Designing a minibinder against a Shewanella TusA family sulfurtransferase

The target is a TusA family sulfurtransferase from Shewanella, and the binder is a helical protein of 67 residues. Every structure and binding outcome here is computed rather than measured.

Target sequence: MQIFDLKTTRCPEAMIYVRRALSSAISDNFKGDLQLRTIEQSMKRDLPYYLAQLEHSDVKLISAITSPLEESVKERWLEDAEAIEDDLLNIDEQIIFNIKFS

Starting binder: SMNKRGKEAFYERVIRILRKFFPPKYEEEWREIMEKVKKIVEESDEPEEEIFNPAFDVMFLMLLRVQ

Folding the sequences together gives this model.
């Protein structure tokens, strides 16, 4: 299973990167499981909608799970300069999408 | 077309995205990715927006294959 973590990336960029990633995996004929992680709540609707519009029988959304965003993860993003504190204000959840490429 | 400064600025932006999404785990694999992205940026006559997609593809496909 491979993980693509968008971290604090917001839309429109988050969906731009995800659409590009999915297109690349499909074009490469990737087979396996991909996990996408995001703090962008609009993706709860946007990503499943996009996958449904593709109508690609070999690409399926297996689950979309809201999970706590652990403080240690936030601390690591800040230490690695992947985020600033304003990016994480009142952010305490992430969404984990599991996608299967058959 | 981008001039030399535009290509350098774009390369730095791609590096920042790479660091965010694909933290280094294997130095040799990361070096190879960075060289491929650099070649794409240097060899393209396309607008900056059209260069990003091939560079992102290289990075993401390496993610799928390495981990």

The starting design lays its third helix against the target helix that carries Y17, R20, A21, S24 and D28. Binder F52, F56, F60, L63 and L64 make nonpolar contacts, some reaching the target strand around F4, while binder D57 and R65 form salt bridges. Binder K20, F21 and F22, around the end of the first helix, meet the stretch from target F4 to K7. Each variant is compared with the parent sequence, meaning the best design so far. Substitutions always refer to the binder.

1. F56Q/F60V replaces two third-helix rings. F56 lies against target F4, Y17, R20 and A21, and F60 against target F4, A21 and L34. With both introduced, predicted affinity falls sharply, and no reliable bound arrangement emerges. A polar amide and a small branched side chain probably cannot cover this nonpolar patch.

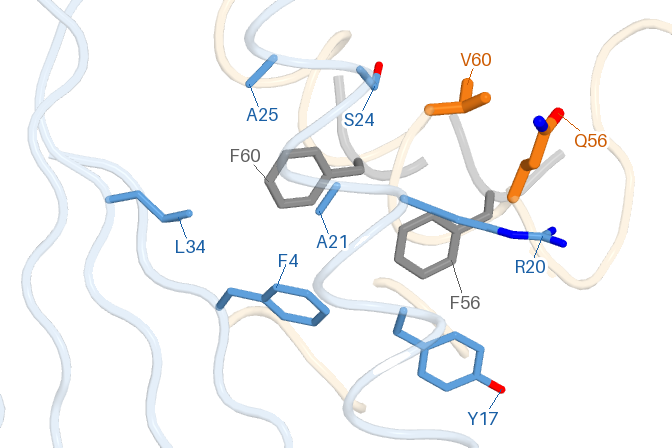
F56Q/F60V near target F4, Y17, A21 and L34, with old side chains in gray, new ones in orange and target residues in blue. Dashes in these pictures mark polar contacts in a single prediction; only those that persist from model to model count as bonds in the text.

2. F56L/F60L puts leucines in place of the same two rings over target F4 and A21. The modelled interaction loses strength against the parent. L56 keeps only target Y17 and R20, L60 shifts toward those residues and off L34, and binder D57 loses its hydrogen bond to target S24. Hydrophobicity alone seems insufficient without the size and shape of the rings.

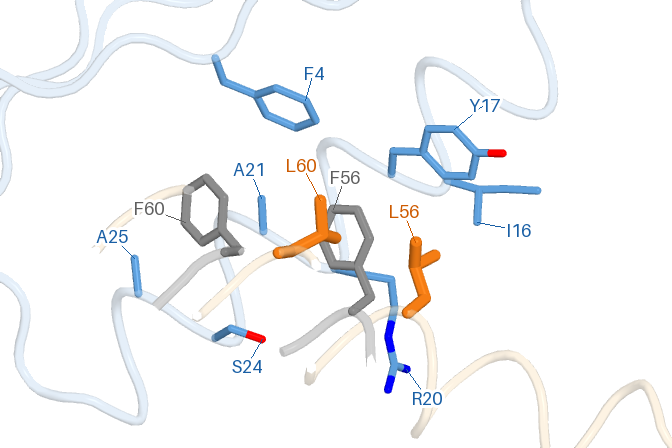
F56L/F60L beside target F4, Y17, R20 and A21.

3. N3S/N53F changes N3, a loop residue with no lasting target contact, and N53, which rests on target R20. The pair greatly improves predicted binding and becomes the parent. S3 stays off the target, while F53 covers target I16, Y17 and R20. The ring is the likelier cause, since it extends the nonpolar surface and can lie along the arginine, though it is not tested alone.

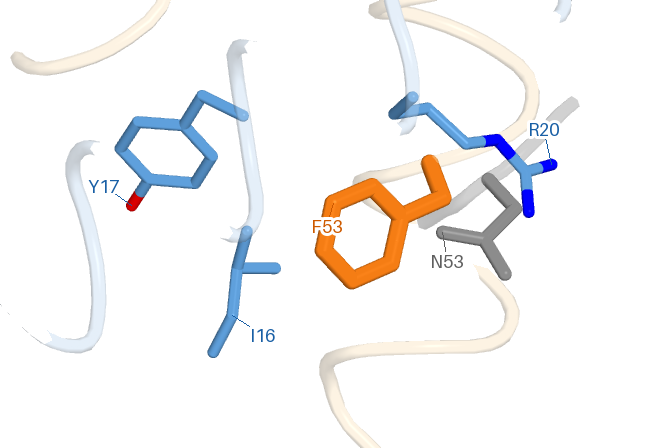
N53F with target I16, Y17 and R20.

4. D57N/R65K alters two charged residues. D57 pairs with target R20 and hydrogen bonds to target S24, and R65 pairs with target D28. The variant is expected to lose affinity. K65 keeps its salt bridge and N57 still bonds to S24, but the neutral amide no longer engages R20. That missing charge pair is the most plausible cost.

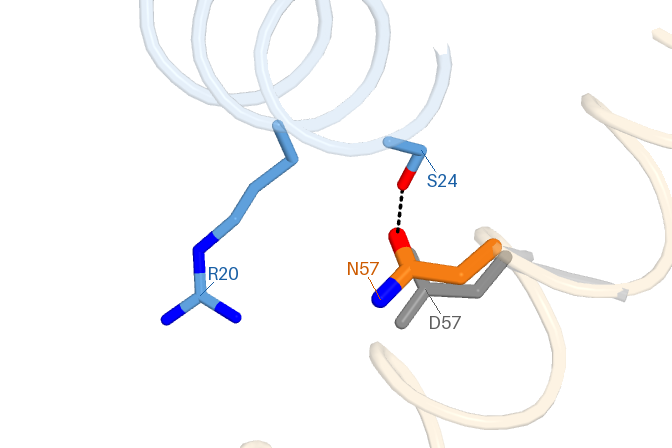
D57N with target R20 and S24.

5. F22Y/F52Y/F60H makes three rings more polar. F22 touches target F4, F52 touches target Y17, and F60 lies on target F4, A21 and L34. Given these substitutions, the model expects greatly diminished binding and finds no dependable pose. Burying polar groups without partners could be responsible, but the three effects cannot be separated.

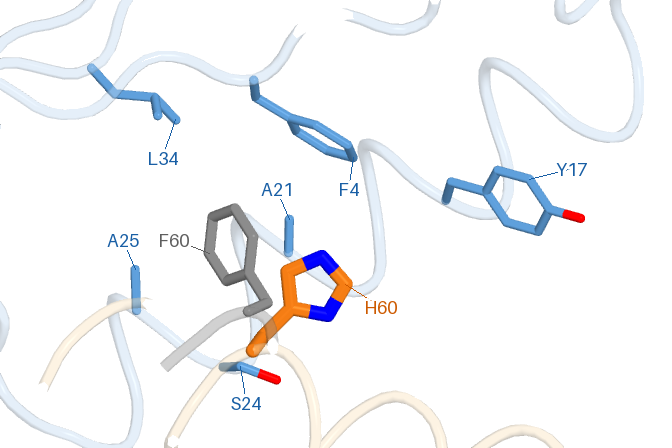
F60H among target F4, A21, S24 and L34.

6. F52Y/F53E changes the neighbouring rings on target Y17, of which F53 also covers target I16 and R20. Computed affinity drops steeply, and the binder's placement becomes uncertain. Glutamate might look like a partner for R20, but it likely sacrifices the nonpolar cover on I16 and Y17. The added hydroxyl at 52 may also hurt.

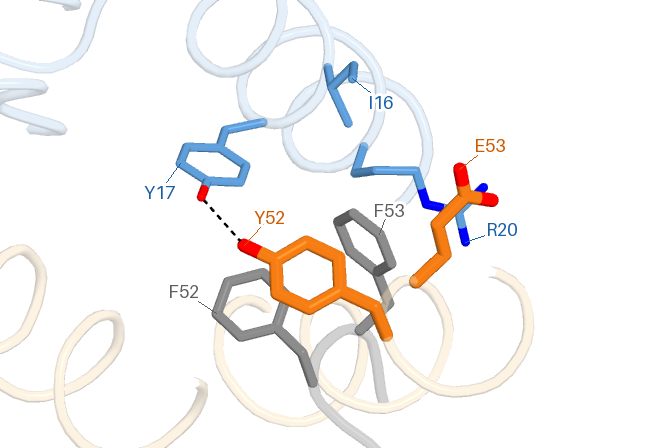
F52Y/F53E near target I16, Y17 and R20.

7. K20R/L63S/L64A edits both ends of the interface. K20 makes a backbone hydrogen bond with target K7, L63 grazes target Q2 and I3, and L64 contacts target Q2, A25 and F30. The predicted interaction is far weaker than the parent's, with no convincing complex. Shrinking both leucines probably strips packing from the end of the third helix, while the arginine's part is unknown.

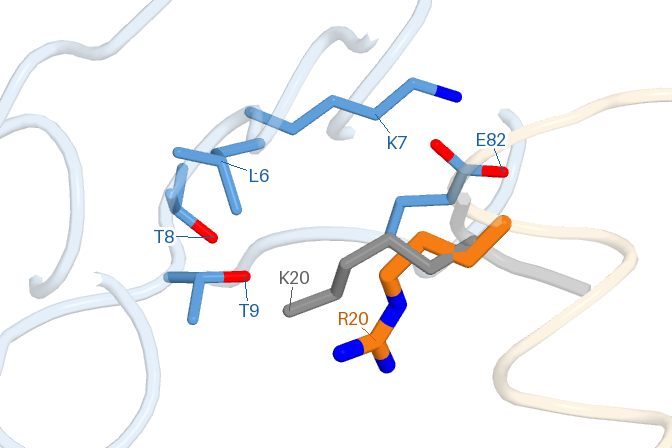
K20R near target K7, T9 and E82.

8. L63W/V66N replaces L63, which only brushes target Q2 and I3, and V66, which makes a backbone hydrogen bond with target Q2. This improves modelled binding and is carried forward. W63 lies across target Q2, I3, F4 and L34 and forms a backbone hydrogen bond with Q2, whereas N66 only skims Q2. Binder F60 moves from target F4 and L34 to S24 and A25, and binder K20 reaches target E82. The large indole appears to fill space that leucine left open.

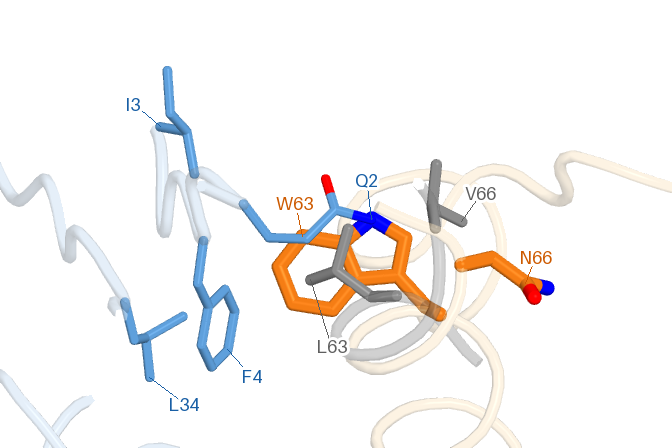
L63W/V66N with target Q2, I3, F4 and L34.

9. F21K/F56Y changes F21, which sits on target F4, L6 and Y17, and F56, which sits on target F4, Y17, R20 and A21. The variant is predicted to lose much of its affinity, and no trustworthy pose results. A charge and a hydroxyl both enter a largely nonpolar region, and either could be costly to bury.

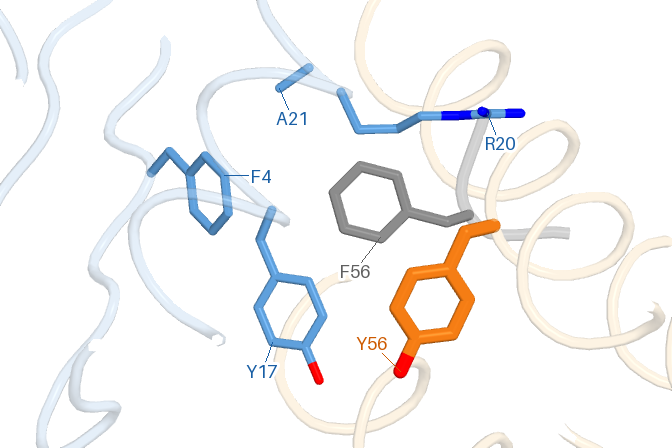
F56Y overlaid on the parent's pose, with target F4, Y17, R20 and A21.

10. F56V/D57E shrinks the ring on target F4, Y17, R20 and A21 and lengthens the acid that bonds to target R20 and S24. The model expects diminished binding. V56 makes no lasting contact, and binder F52 comes off target Y17. E57 keeps the salt bridge but loses the hydrogen bond to S24. Valine seems too short, and the longer acid may add to the loss.

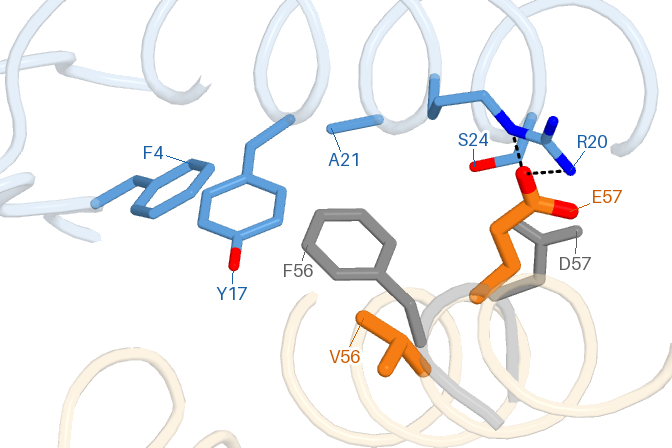
F56V/D57E beside target Y17, R20, A21 and S24.

11. W63L/L64W moves the tryptophan along by one residue. In the parent, W63 covers target Q2, I3, F4 and L34, and L64 touches target Q2 and F30. Predicted affinity falls a long way, with no well-defined complex. One step turns a helical side chain by about 100 degrees, so the indole probably leaves its niche and may crowd the surface near F30.

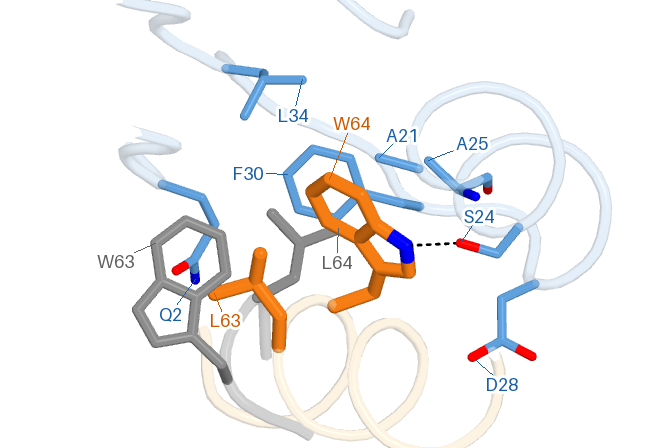
W63L/L64W near target Q2, A25, F30 and L34.

12. D57E/L61F enlarges D57, the partner of target R20 and S24, and L61, which rests on target S24 and D28. The computed interaction loses strength. E57 again holds R20 without the hydrogen bond to S24, and F61 touches only D28. The shorter originals appear to fit better around the serine.

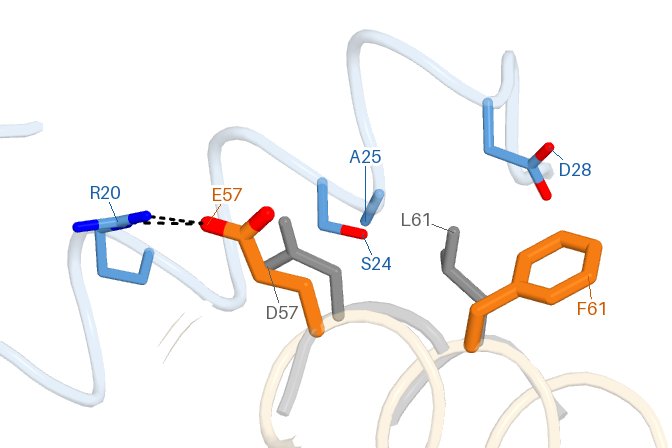
D57E/L61F with target R20, S24 and D28.

13. F21V/W63T shrinks F21, on target F4, L6 and Y17, and W63, on target Q2, I3, F4 and L34. This greatly weakens predicted binding. V21 reaches only F4, and T63 makes just glancing contact with Q2 and I3. Binder F60 returns to target F4, but that apparently cannot replace two large rings flanking it.

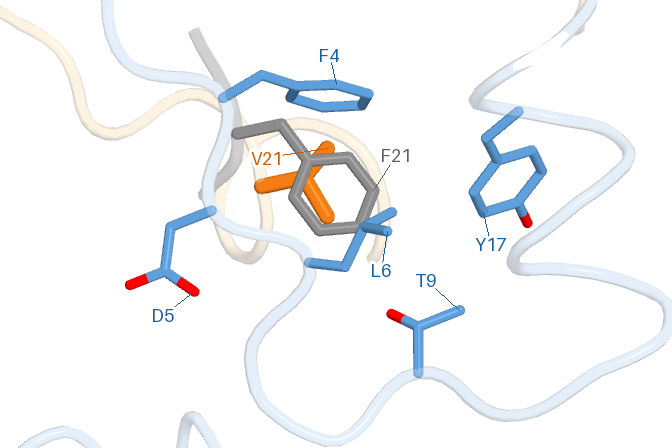
F21V with target F4, L6 and Y17.

14. F60W/N66A changes F60, now on target A21, S24 and A25, and N66, which lightly touches target Q2. The variant is expected to lose affinity. W60 reaches target F4 and L34 and hydrogen bonds to target S24 and the A21 backbone, while A66 has no lasting contact. However, binder W63 loses F4 and L34, and binder D57 loses its bond to S24. The new indole seems to displace existing interactions.

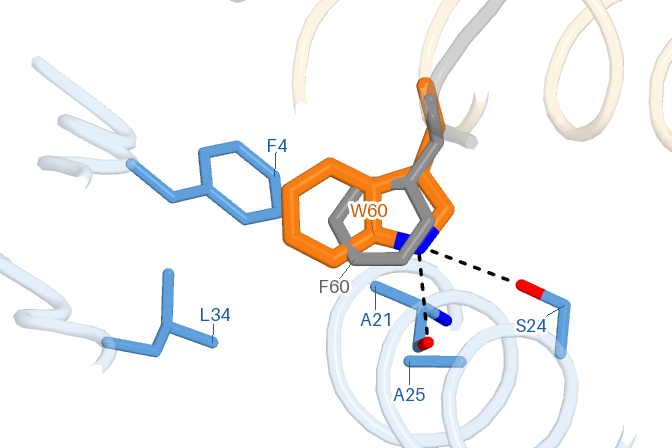
F60W among target F4, A21, S24 and L34.

15. K20N/F21H replaces K20, against target K7 and E82, and F21, against target F4, L6 and Y17. The model expects much poorer binding. N20 hydrogen bonds with target K7 and E82, and H21 with the backbone of target D5, but H21 no longer reaches Y17. The new bonds probably do not repay the loss of a nonpolar ring and of a positive charge near E82.

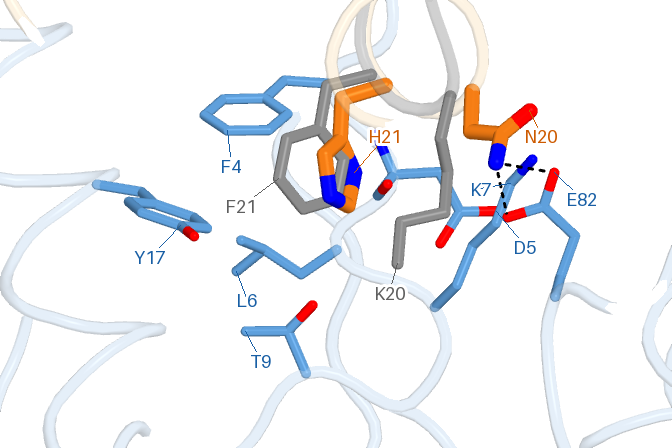
K20N/F21H with target F4, D5, K7, Y17 and E82.

16. V14T/Y26N/P54A changes V14 and Y26, neither in steady contact with the target, and P54, which grazes target R20. Predicted affinity rises, and this becomes the parent. T14 and N26 stay off the target and A54 still only grazes R20, so the contacts do not explain the gain. Replacing a proline may steady the third helix, but that is a guess.

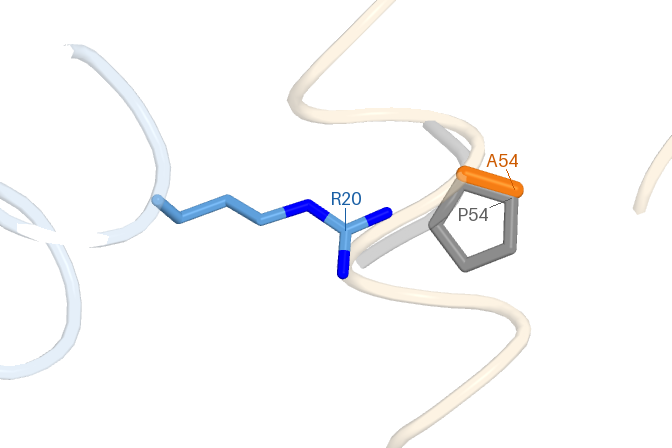
P54A next to target R20.

17. R31K/W63L/N66V changes R31, which is off the interface, and restores the starting residues at 63 and 66. In the parent, W63 covers target Q2, I3, F4 and L34, and both it and N66 make backbone hydrogen bonds with Q2. The modelled interaction weakens. L63 touches only F4, K31 and V66 make no lasting contact, and binder F60 slides back to F4 and L34. This supports the value of the W63/N66 pair without separating the two.

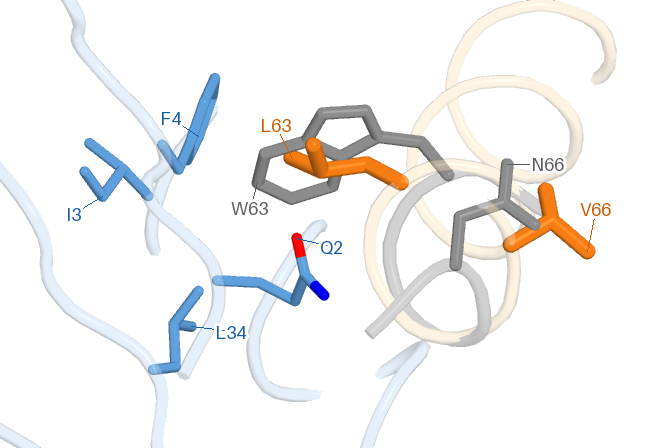
W63L/N66V with target Q2, I3, F4 and L34.

18. F53Y/W63Q/R65N alters F53 on target I16, Y17 and R20, W63 on the target strand around F4, and R65, paired with target D28. Together they greatly weaken predicted binding. Y53 keeps the same neighbours, Q63 makes only a hydrogen bond to the target I3 backbone, and N65 hydrogen bonds to D28. Losing the indole's packing and the salt bridge is the likeliest explanation.

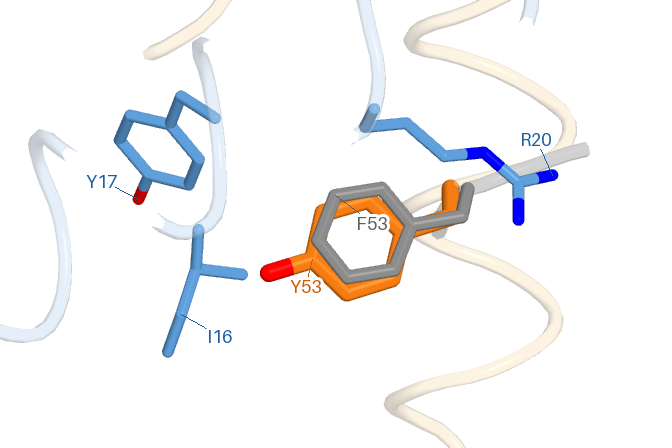
F53Y with target I16, Y17 and R20.

19. F52M/D57Q replaces F52, on target Y17, and D57, bonded to target R20 and S24. The variant is predicted to lose a great deal of affinity. M52 still touches Y17, while Q57 trades the salt bridge and the serine bond for a hydrogen bond to the R20 backbone. Binder E50 pairs with R20 instead, and binder F60 leaves target S24 and A25. Removing the charge at 57 again looks costly, though the lost ring may contribute.

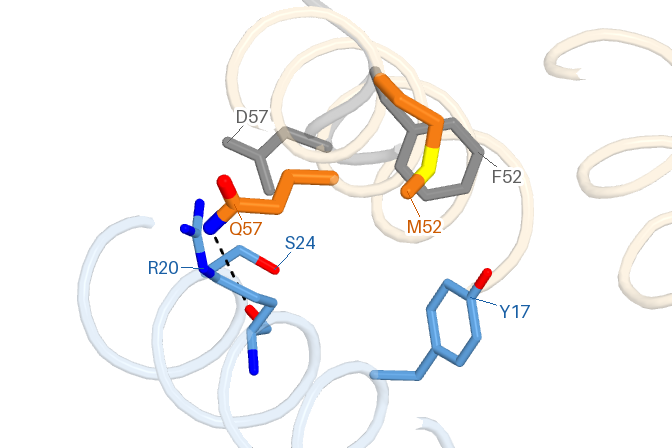
F52M/D57Q with target Y17, R20 and S24.

The best design overall is variant 16, which carries N3S/V14T/Y26N/N53F/P54A/L63W/V66N. It is predicted to bind far better than the starting design, and its interface is modelled with confidence.

Final binder: SMSKRGKEAFYERTIRILRKFFPPKNEEEWREIMEKVKKIVEESDEPEEEIFFAAFDVMFLMWLRNQ

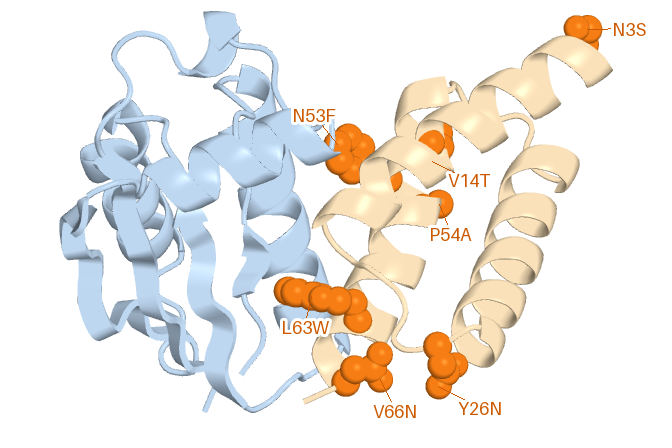
The final complex, with the target in pale blue, the binder in pale orange and side chains that differ from the start as orange spheres.

The predictions favor broad aromatic cover over target F4, Y17 and their neighbours, supplied by phenylalanines at binder positions 21, 22, 52, 53, 56 and 60. They also favor tryptophan at 63, spanning target Q2, I3, F4 and L34, with N66 nearby and leucines at 61 and 64. On the polar side, the preferred residues are aspartate at 57, which serves both target R20 and S24, arginine at 65 opposite target D28, and lysine at 20 near target K7 and E82. Since substitutions always come in groups, these preferences are inferences.

The same predictions argue against shrinking the rings or making them polar, neutralizing or lengthening D57, and adding bulk at 60, 61 or 64. In these models, new hydrogen bonds do not make up for lost packing or a lost salt bridge.